Researcher: A tyrosine in one of the target's loops is surrounded by residues from the nanobody's framework, CDR2 and CDR3. The target is an Ltp family lipoprotein from Nocardioides, possibly just one domain of it.

Target sequence: MTASQENAIKSAESYLDMSGFSRQGLIDQLSSQYGDDYPRADAIFAVNHLDVDWNAEAVESAESYLDMSGFSRQGLIDQLSSQYGDQYTVAQATYAANKVGL

Starting nanobody: DVQLVESGGGLVQPGGSLRLSCAASGRTFSIDAMGWFRQAPGKEREFVVAIHFNGITNDAVSLEGRFTISRDNAKNTVYLQINSLRPEDTAVYYCASAELFSPTGVDLGEFWDYWGQGTLVTVSS

In silico complex, binder last:
């Protein structure tokens, strides 16, 4: 692995420890010039290397939202799956809504 | 009515510090992204920093280390701490909020749903 790839893995691990992330959301945070500014290929490499359970991440995000606010089932699914928000797949967002009892 | 109201601007000397506040009202902002922009005289508005409800931040690289965002959801307020002030930091500072969060879109004006009227920071030369 390159040093950039190793550092991108460490950064990805730190983000996952802080919060739930979708796959695309984590790649975007790592590669954005307003985030960590890794080359996008290295961000993708890091995320793939970690072999994350994205359904579990979606549940974590759902729990965080419900700790902060009330949501309808569809409202939570929309929040989790928006392409301008958390960017989970609809299937992952639906799984999370089911798991948290909505 | 949704309102974002900035305060804390004023005249400061170079090397000083200033803390800006943005009080939000008219809806729940606990899950919103909150951000700061600034516009210097004769320049385009530029992105400074943003914070997501989960504590993740995004900032303009050229300003890193001198500008710190924080939020207090109980008071529905976001803060901007500006340290080591320089004359080029003279600008009107704007608070903004967005119902969604995208680390690749934070610099876009249309990303942000609500805007304050701004507070003027003047750093003497």
């Amino acid at each position: 692995m390159t040093a950039s790839q190793e550092n991108a893995i460490k950064s990805a691990e730190s983000y996952l420890d802080m919060s739930g992330f979708s796959r695309q959301g984590l790649i975007d945070q790592l590669s954005s010039q307003y985030g960590d500014d890794y080359p996008r290929a290295d961000a993708i490499f890091a995320v793939n290397h970690l072999d994350v359970d994205w359904n579990a991440e979606a549940v974590e995000s759902a729990e965080s939202y419900l700790d902060m606010s009330g949501f309808s089932r569809q409202g939570l699914i929309d929040q989790l799956s928006s392409q301008y928000g958390d960017q989970y797949t609809v299937a992952q967002a639906t799984y999370a809504a089911n798991k948290v009892g909505l | 009515d949704v309102q974002l109201v900035e305060s804390g601007g004023g005249l400061v000397q170079p090397g000083g510090s200033l803390r800006l506040s943005c009080a939000a009202s008219g809806r729940t902002f606990s899950i919103d992204a909150m951000g700061w922009f600034r516009q210097a005289p004769g320049k385009e508005r530029e992105f400074v920093v943003a914070i997501h409800f989960n504590g993740i931040t995004n900032d303009a690289v050229s300003l890193e280390g001198r500008f710190t965002i924080s939020r207090d959801n109980a008071k529905n307020t976001v803060y901007l701490q500006i340290n080591s002030l320089r004359p080029e930091d003279t600008a009107v500072y704007y608070c903004a909020s967005a119902e969604l969060f995208s680390p690749t879109g934070v610099d876009l004006g249309e990303f942000w749903d609500y805007w304050g009227q701004g507070t003027l920071v003047t750093v003497s030369s």

How does the rest of the binder sit?

Modeller: That tyrosine is Y34, with both chains numbered sequentially, not by an antibody scheme. CDR1 lies against target Y65, M68 and F71, CDR2 covers a patch around Y15, M18 and F21, and CDR3 reaches from D28 to Y84. All the structures and binding effects here are computed, not measured.

Researcher: The first round is D107→N, in the binder's CDR3. Should it be avoided?

Modeller: Yes, predicted binding drops sharply. D107 hydrogen bonds to target Y34 and packs against it, whereas the variant has no reliable pose. Asparagine is nearly the same shape but uncharged, which suggests the carboxylate matters.

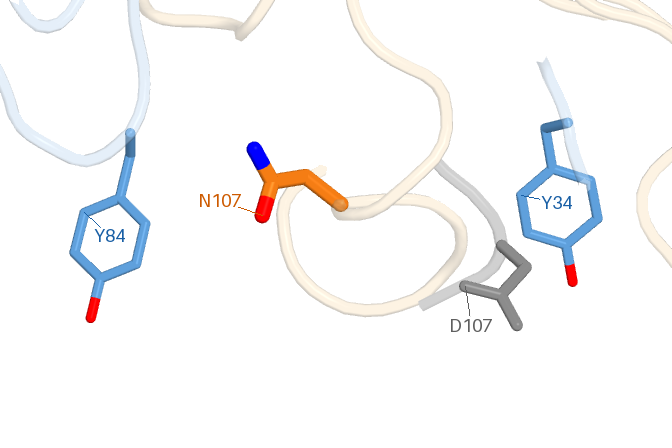
D107→N overlaid on the earlier pose near Y34 and Y84, with the old side chain gray, the new one orange and target residues blue. Each close-up shows one of several predicted models, with close polar atoms joined by dashes; some don't hold up in repeat predictions, and the text doesn't count them.

Researcher: What would you expect from D107→Y?

Modeller: Expect much weaker binding. A tyrosine could in principle stack on target Y34, but no convincing complex emerges. It again removes the charged hydrogen bond acceptor, and adds bulk too.

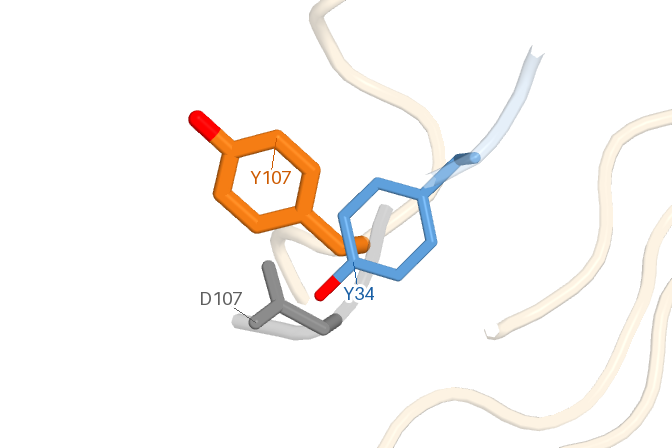
D107→Y beside target Y34.

Researcher: Should I expect I31→Y, in CDR1, to leave binding intact or change it?

Modeller: Change it, much for the worse, by prediction. I31 nestles against target Y65, M68 and F71, a hydrophobic cluster that suits an aliphatic side chain. The variant's placement is uncertain, perhaps because the ring is too large.

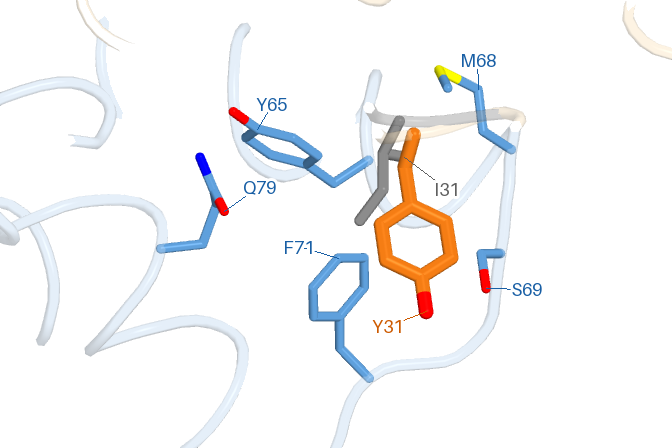
I31→Y with target Y65, M68, S69, F71 and Q79.

Researcher: Suppose someone swaps in S102→A. Is that an upgrade?

Modeller: No, a large predicted downgrade, with no dependable pose. S102 in CDR3 rests against target Y84, and that contact doesn't explain why losing a hydroxyl costs so much. It may help shape the loop.

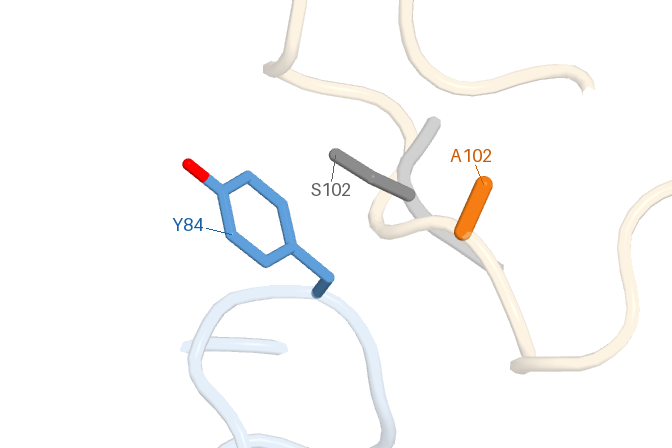
S102→A next to target Y84.

Researcher: Any binding benefit from N58→K, in CDR2?

Modeller: None; it is a serious predicted liability. N58 hydrogen bonds to target Q29 and the backbone of Y34, and packs on Y34. With lysine, the binder has no settled position. A flexible, charged chain may suit this neutral spot poorly.

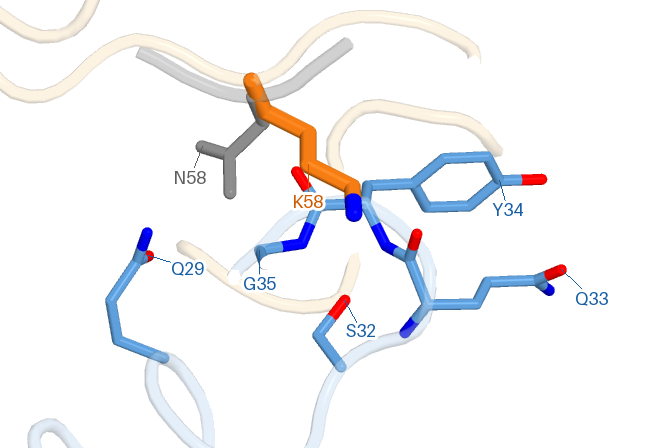
N58→K overlaid on the earlier pose, with target Q29, S32, Q33 and Y34.

Researcher: Suppose N58→Y is introduced. What happens to binding?

Modeller: It is predicted to improve. Y58 keeps a hydrogen bond to target Q29 and packs on both Q29 and Y34. The bonds from binder positions 58 and 59 to the Y34 backbone disappear, as does binder I56's contact with Q29, so the ring's broader packing apparently outweighs them. This becomes the current lead.

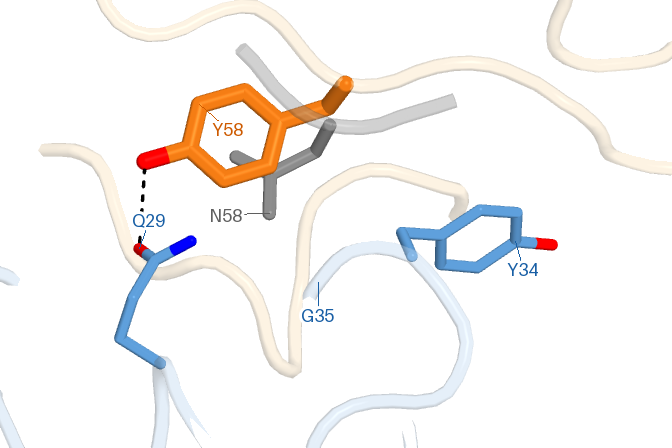
N58→Y with target Q29, Y34 and G35.

Researcher: With Y58 in place, should D107→N be avoided?

Modeller: Yes, computed binding again falls steeply. The lead's D107 still bonds to and packs on target Y34, and the variant cannot be placed with confidence. Having Y58 on the same target residue doesn't compensate.

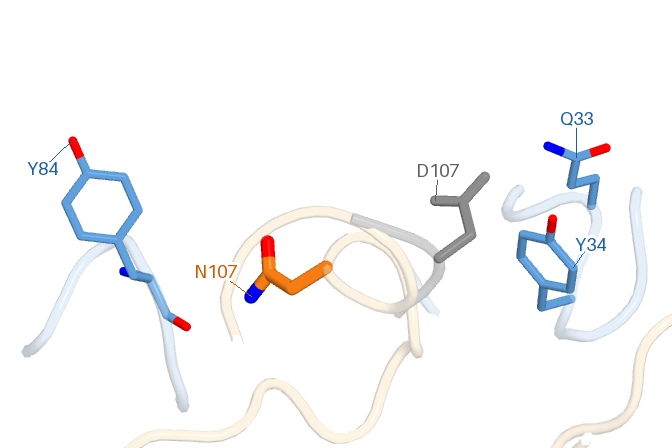
D107→N overlaid on the earlier pose, near target Q33, Y34 and Y84.

Researcher: What would you expect from G109→L, in CDR3?

Modeller: Expect far weaker binding, with no trustworthy pose. G109 has no consistent contact with the target, so contacts offer no explanation. Glycine allows backbone angles that leucine disfavors, and the loop may need them.

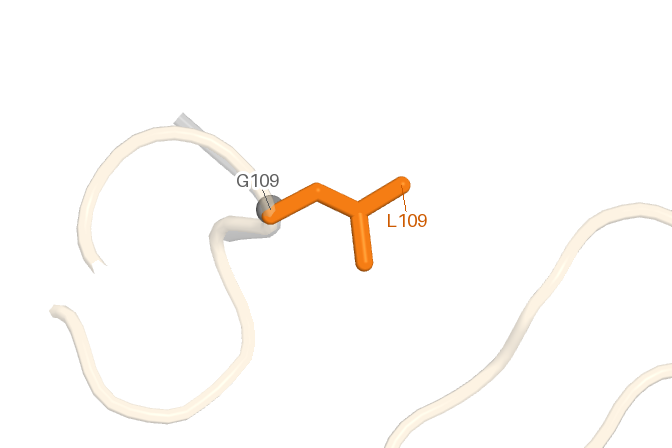
G109→L, with no target residue close enough to draw.

Researcher: Does I31→L leave binding intact or change it?

Modeller: It changes it for the worse, in the prediction. In the current lead, I31 touches target Y65 and F71. Leucine keeps those and adds M68, but binder S30 loses its backbone hydrogen bond and packing to M68, and binder F53 leaves S64. The different branching seems to unsettle its neighbors.

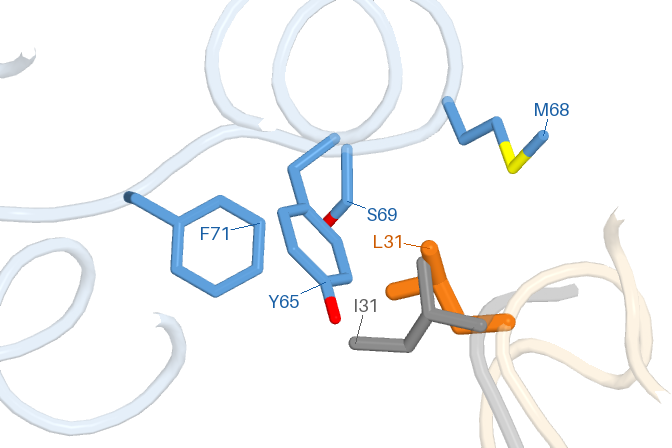
I31→L with target Y65, M68, S69 and F71.

Researcher: Would swapping in V106→L be an upgrade?

Modeller: No, more of a wash, as modelled. Either side chain at this CDR3 position packs on target Y34, and the extra carbon finds no new partner. V106 stays.

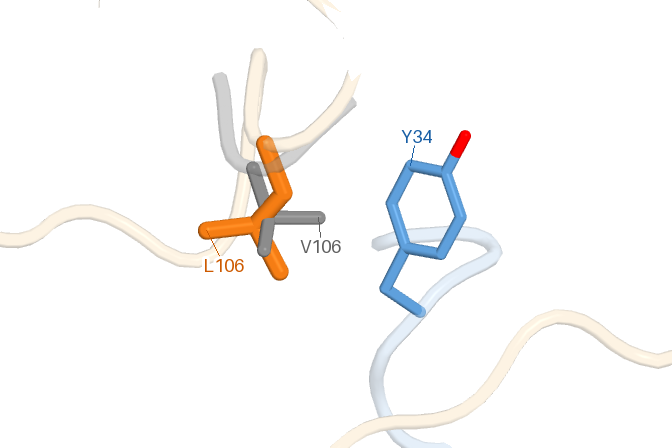
V106→L against target Y34.

Researcher: Any benefit from F53→Y, in CDR2?

Modeller: None, it is a predicted liability. F53 lies on target S64, Y65 and M68, while tyrosine keeps only M68. Binder S30 loses M68 and I31 loses Y65. Binder D32 gains a hydrogen bond to Y65 but comes close to the like charge of target D86. The added hydroxyl probably shifts the fit against this helix.

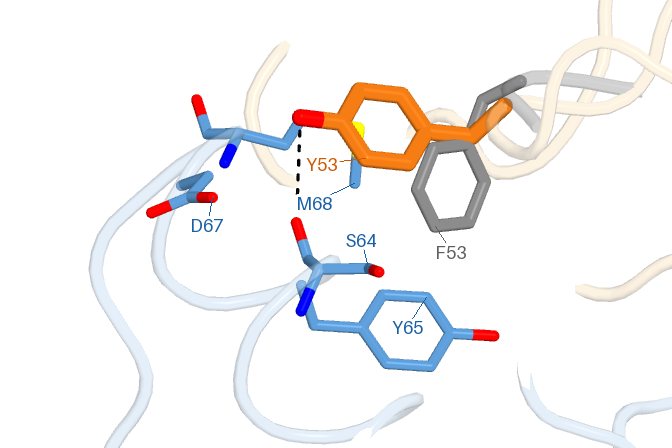
F53→Y with target S64, Y65, D67 and M68.

Researcher: Suppose P103→N goes into CDR3. What happens?

Modeller: Predicted binding weakens greatly. P103 packs on target D28 and S32, and its backbone hydrogen bonds to S32. Asparagine yields no credible pose, possibly because proline's rigid ring holds the loop in shape for those contacts.

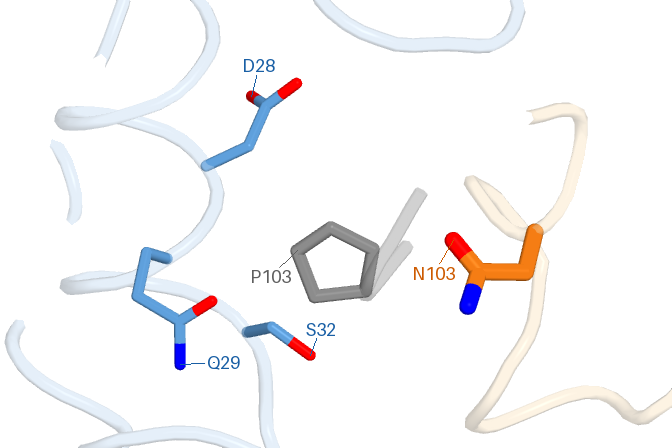
P103→N overlaid on the earlier pose, with target D28, Q29 and S32.

Researcher: Should P103→R be avoided?

Modeller: Yes, modelled binding drops heavily. Arginine might have paired with target D28, but no reliable arrangement replaces proline's contacts. Such different replacements faring alike points to a need for proline itself.

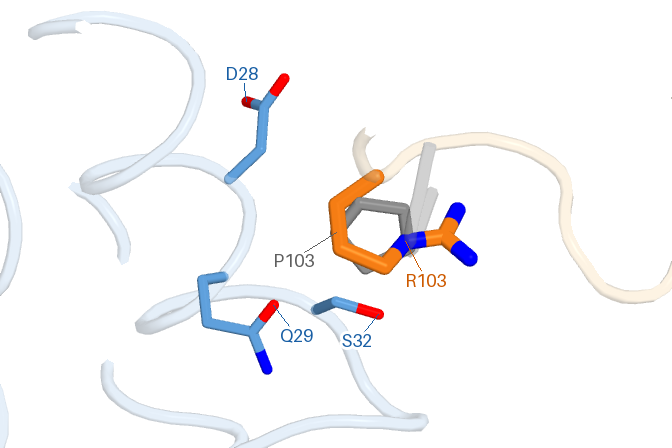
P103→R near target D28, Q29 and S32.

Researcher: What would you expect from E99→R, in CDR3?

Modeller: Expect stronger binding. E99 meets target Q79 only through a backbone hydrogen bond. Arginine keeps that and also packs on Q79, while binder I31 gains contact with S69. A positive charge may suit this acidic target, though no salt bridge appears. The current lead now carries N58→Y + E99→R.

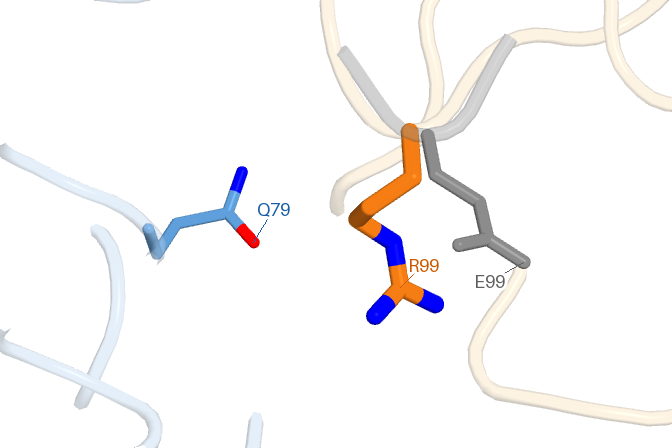
E99→R beside target Q79.

Researcher: Should I expect S30→F, in CDR1, to leave binding intact?

Modeller: No, it is predicted to change for the worse. Serine and phenylalanine both pack on target M68, and binder F111 even gains contact with Y84. The contacts don't account for the decline; the ring may simply be too bulky here.

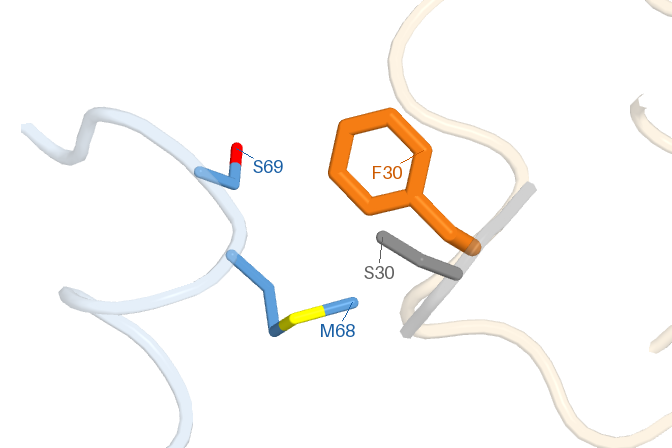
S30→F with target M68 and S69.

Researcher: Suppose someone swaps in R99→S. An upgrade?

Modeller: No, a predicted downgrade. Serine retains the backbone hydrogen bond to target Q79 but loses the packing. That suggests arginine contributes through its own reach or charge, beyond merely removing the glutamate.

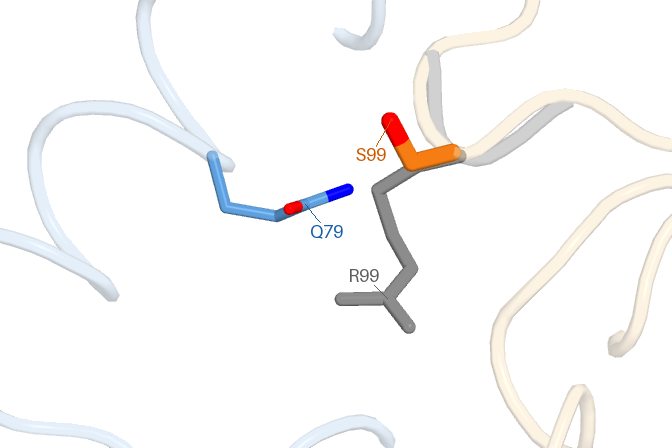
R99→S beside target Q79.

Researcher: Any benefit from T104→H, in CDR3?

Modeller: None, the prediction makes it a liability. T104 only packs on target D28. Histidine keeps that, hydrogen bonds to D28 and R40, and touches S32, so the contacts don't explain the loss. Accommodating the ring might strain the loop.

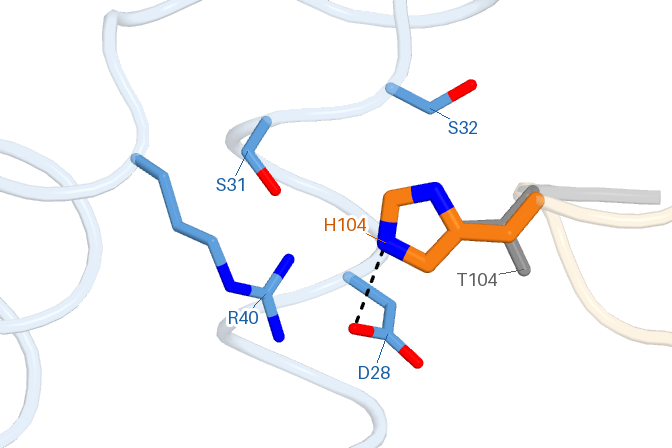
T104→H with target D28, S31, S32 and R40.

Researcher: Suppose S30→V is introduced. What happens?

Modeller: Little change is predicted. Valine packs on target M68 as serine does. Binder F101 gains a backbone hydrogen bond with Y84 and F111 packs there, while binder I31 loses M68 and N54 loses its bond to S19. These shifts seem to cancel, and S30 stays.

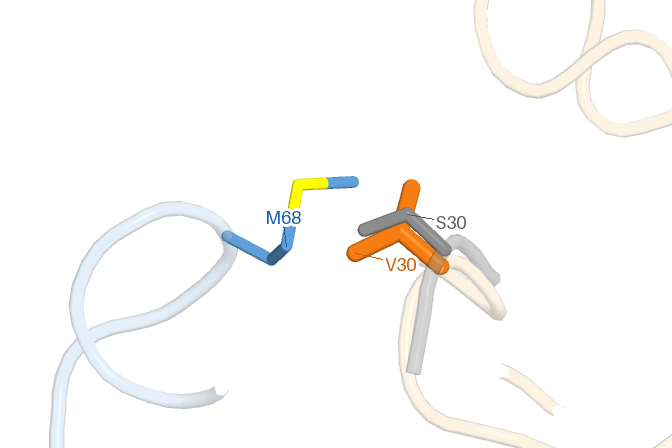
S30→V against target M68.

Researcher: Should T104→N be avoided?

Modeller: Not necessarily; it is computed to be neutral. Asparagine keeps the packing on target D28 and adds a hydrogen bond to it, and binder P103 picks up packing on S32. The new bond may only replace one to water. T104 stays.

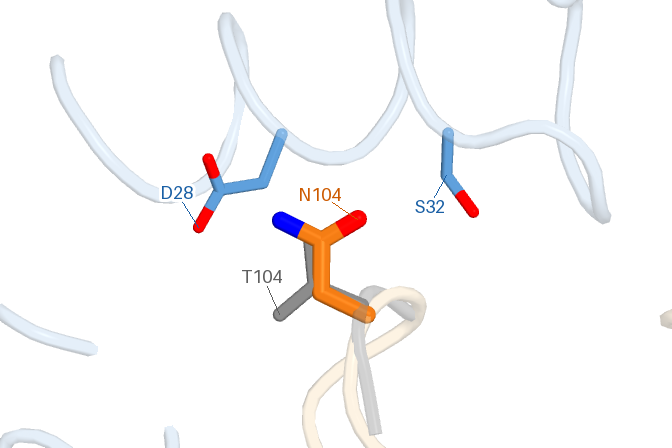
T104→N with target D28 and S32.

Researcher: Which design comes out best overall?

Modeller: The one with N58→Y + E99→R. Its predicted binding is far better than the start's, and its interface is modelled with confidence.

Final sequence: DVQLVESGGGLVQPGGSLRLSCAASGRTFSIDAMGWFRQAPGKEREFVVAIHFNGITYDAVSLEGRFTISRDNAKNTVYLQINSLRPEDTAVYYCASARLFSPTGVDLGEFWDYWGQGTLVTVSS

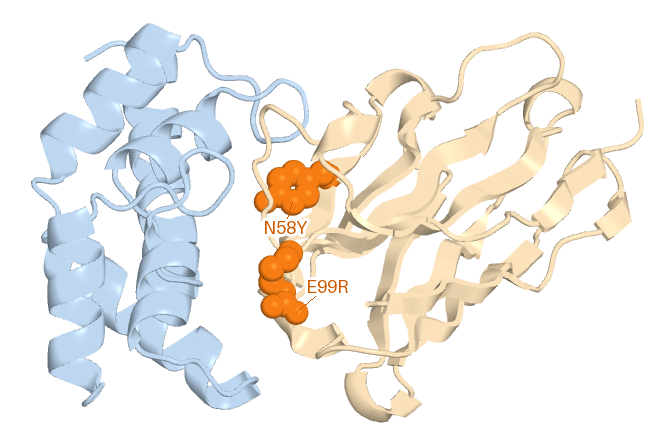
The whole final complex, with the target pale blue, the binder pale orange and the side chains that differ from the start as orange spheres.

Researcher: So what does this target want from a binder?

Modeller: The predictions favor enclosing target Y34, with aspartate at binder position 107 to hydrogen bond to it, valine or leucine at 106, and tyrosine at 58 spanning Y34 and Q29. Framework F47 also packs on Y34, though it is never varied.

At the hydrophobic patch around target Y65, M68 and F71, they favor isoleucine at 31, phenylalanine at 53 and something small, serine or valine, at 30. Target Q79 is best met by arginine at 99, and D28 by proline at 103 with threonine or asparagine at 104. Binder I56 on Y15, M18 and F21, N54 on S19 and L100 on S82 also contribute contacts, but are untested.

The predictions argue against removing the charge at 107, replacing P103, S102 or G109, which may shape CDR3, and putting lysine at 58 or serine at 99. They also disfavor rings at 30, 31 and 104, and even the modest changes to leucine at 31 or tyrosine at 53. Extra contacts alone are no guarantee of better predicted binding.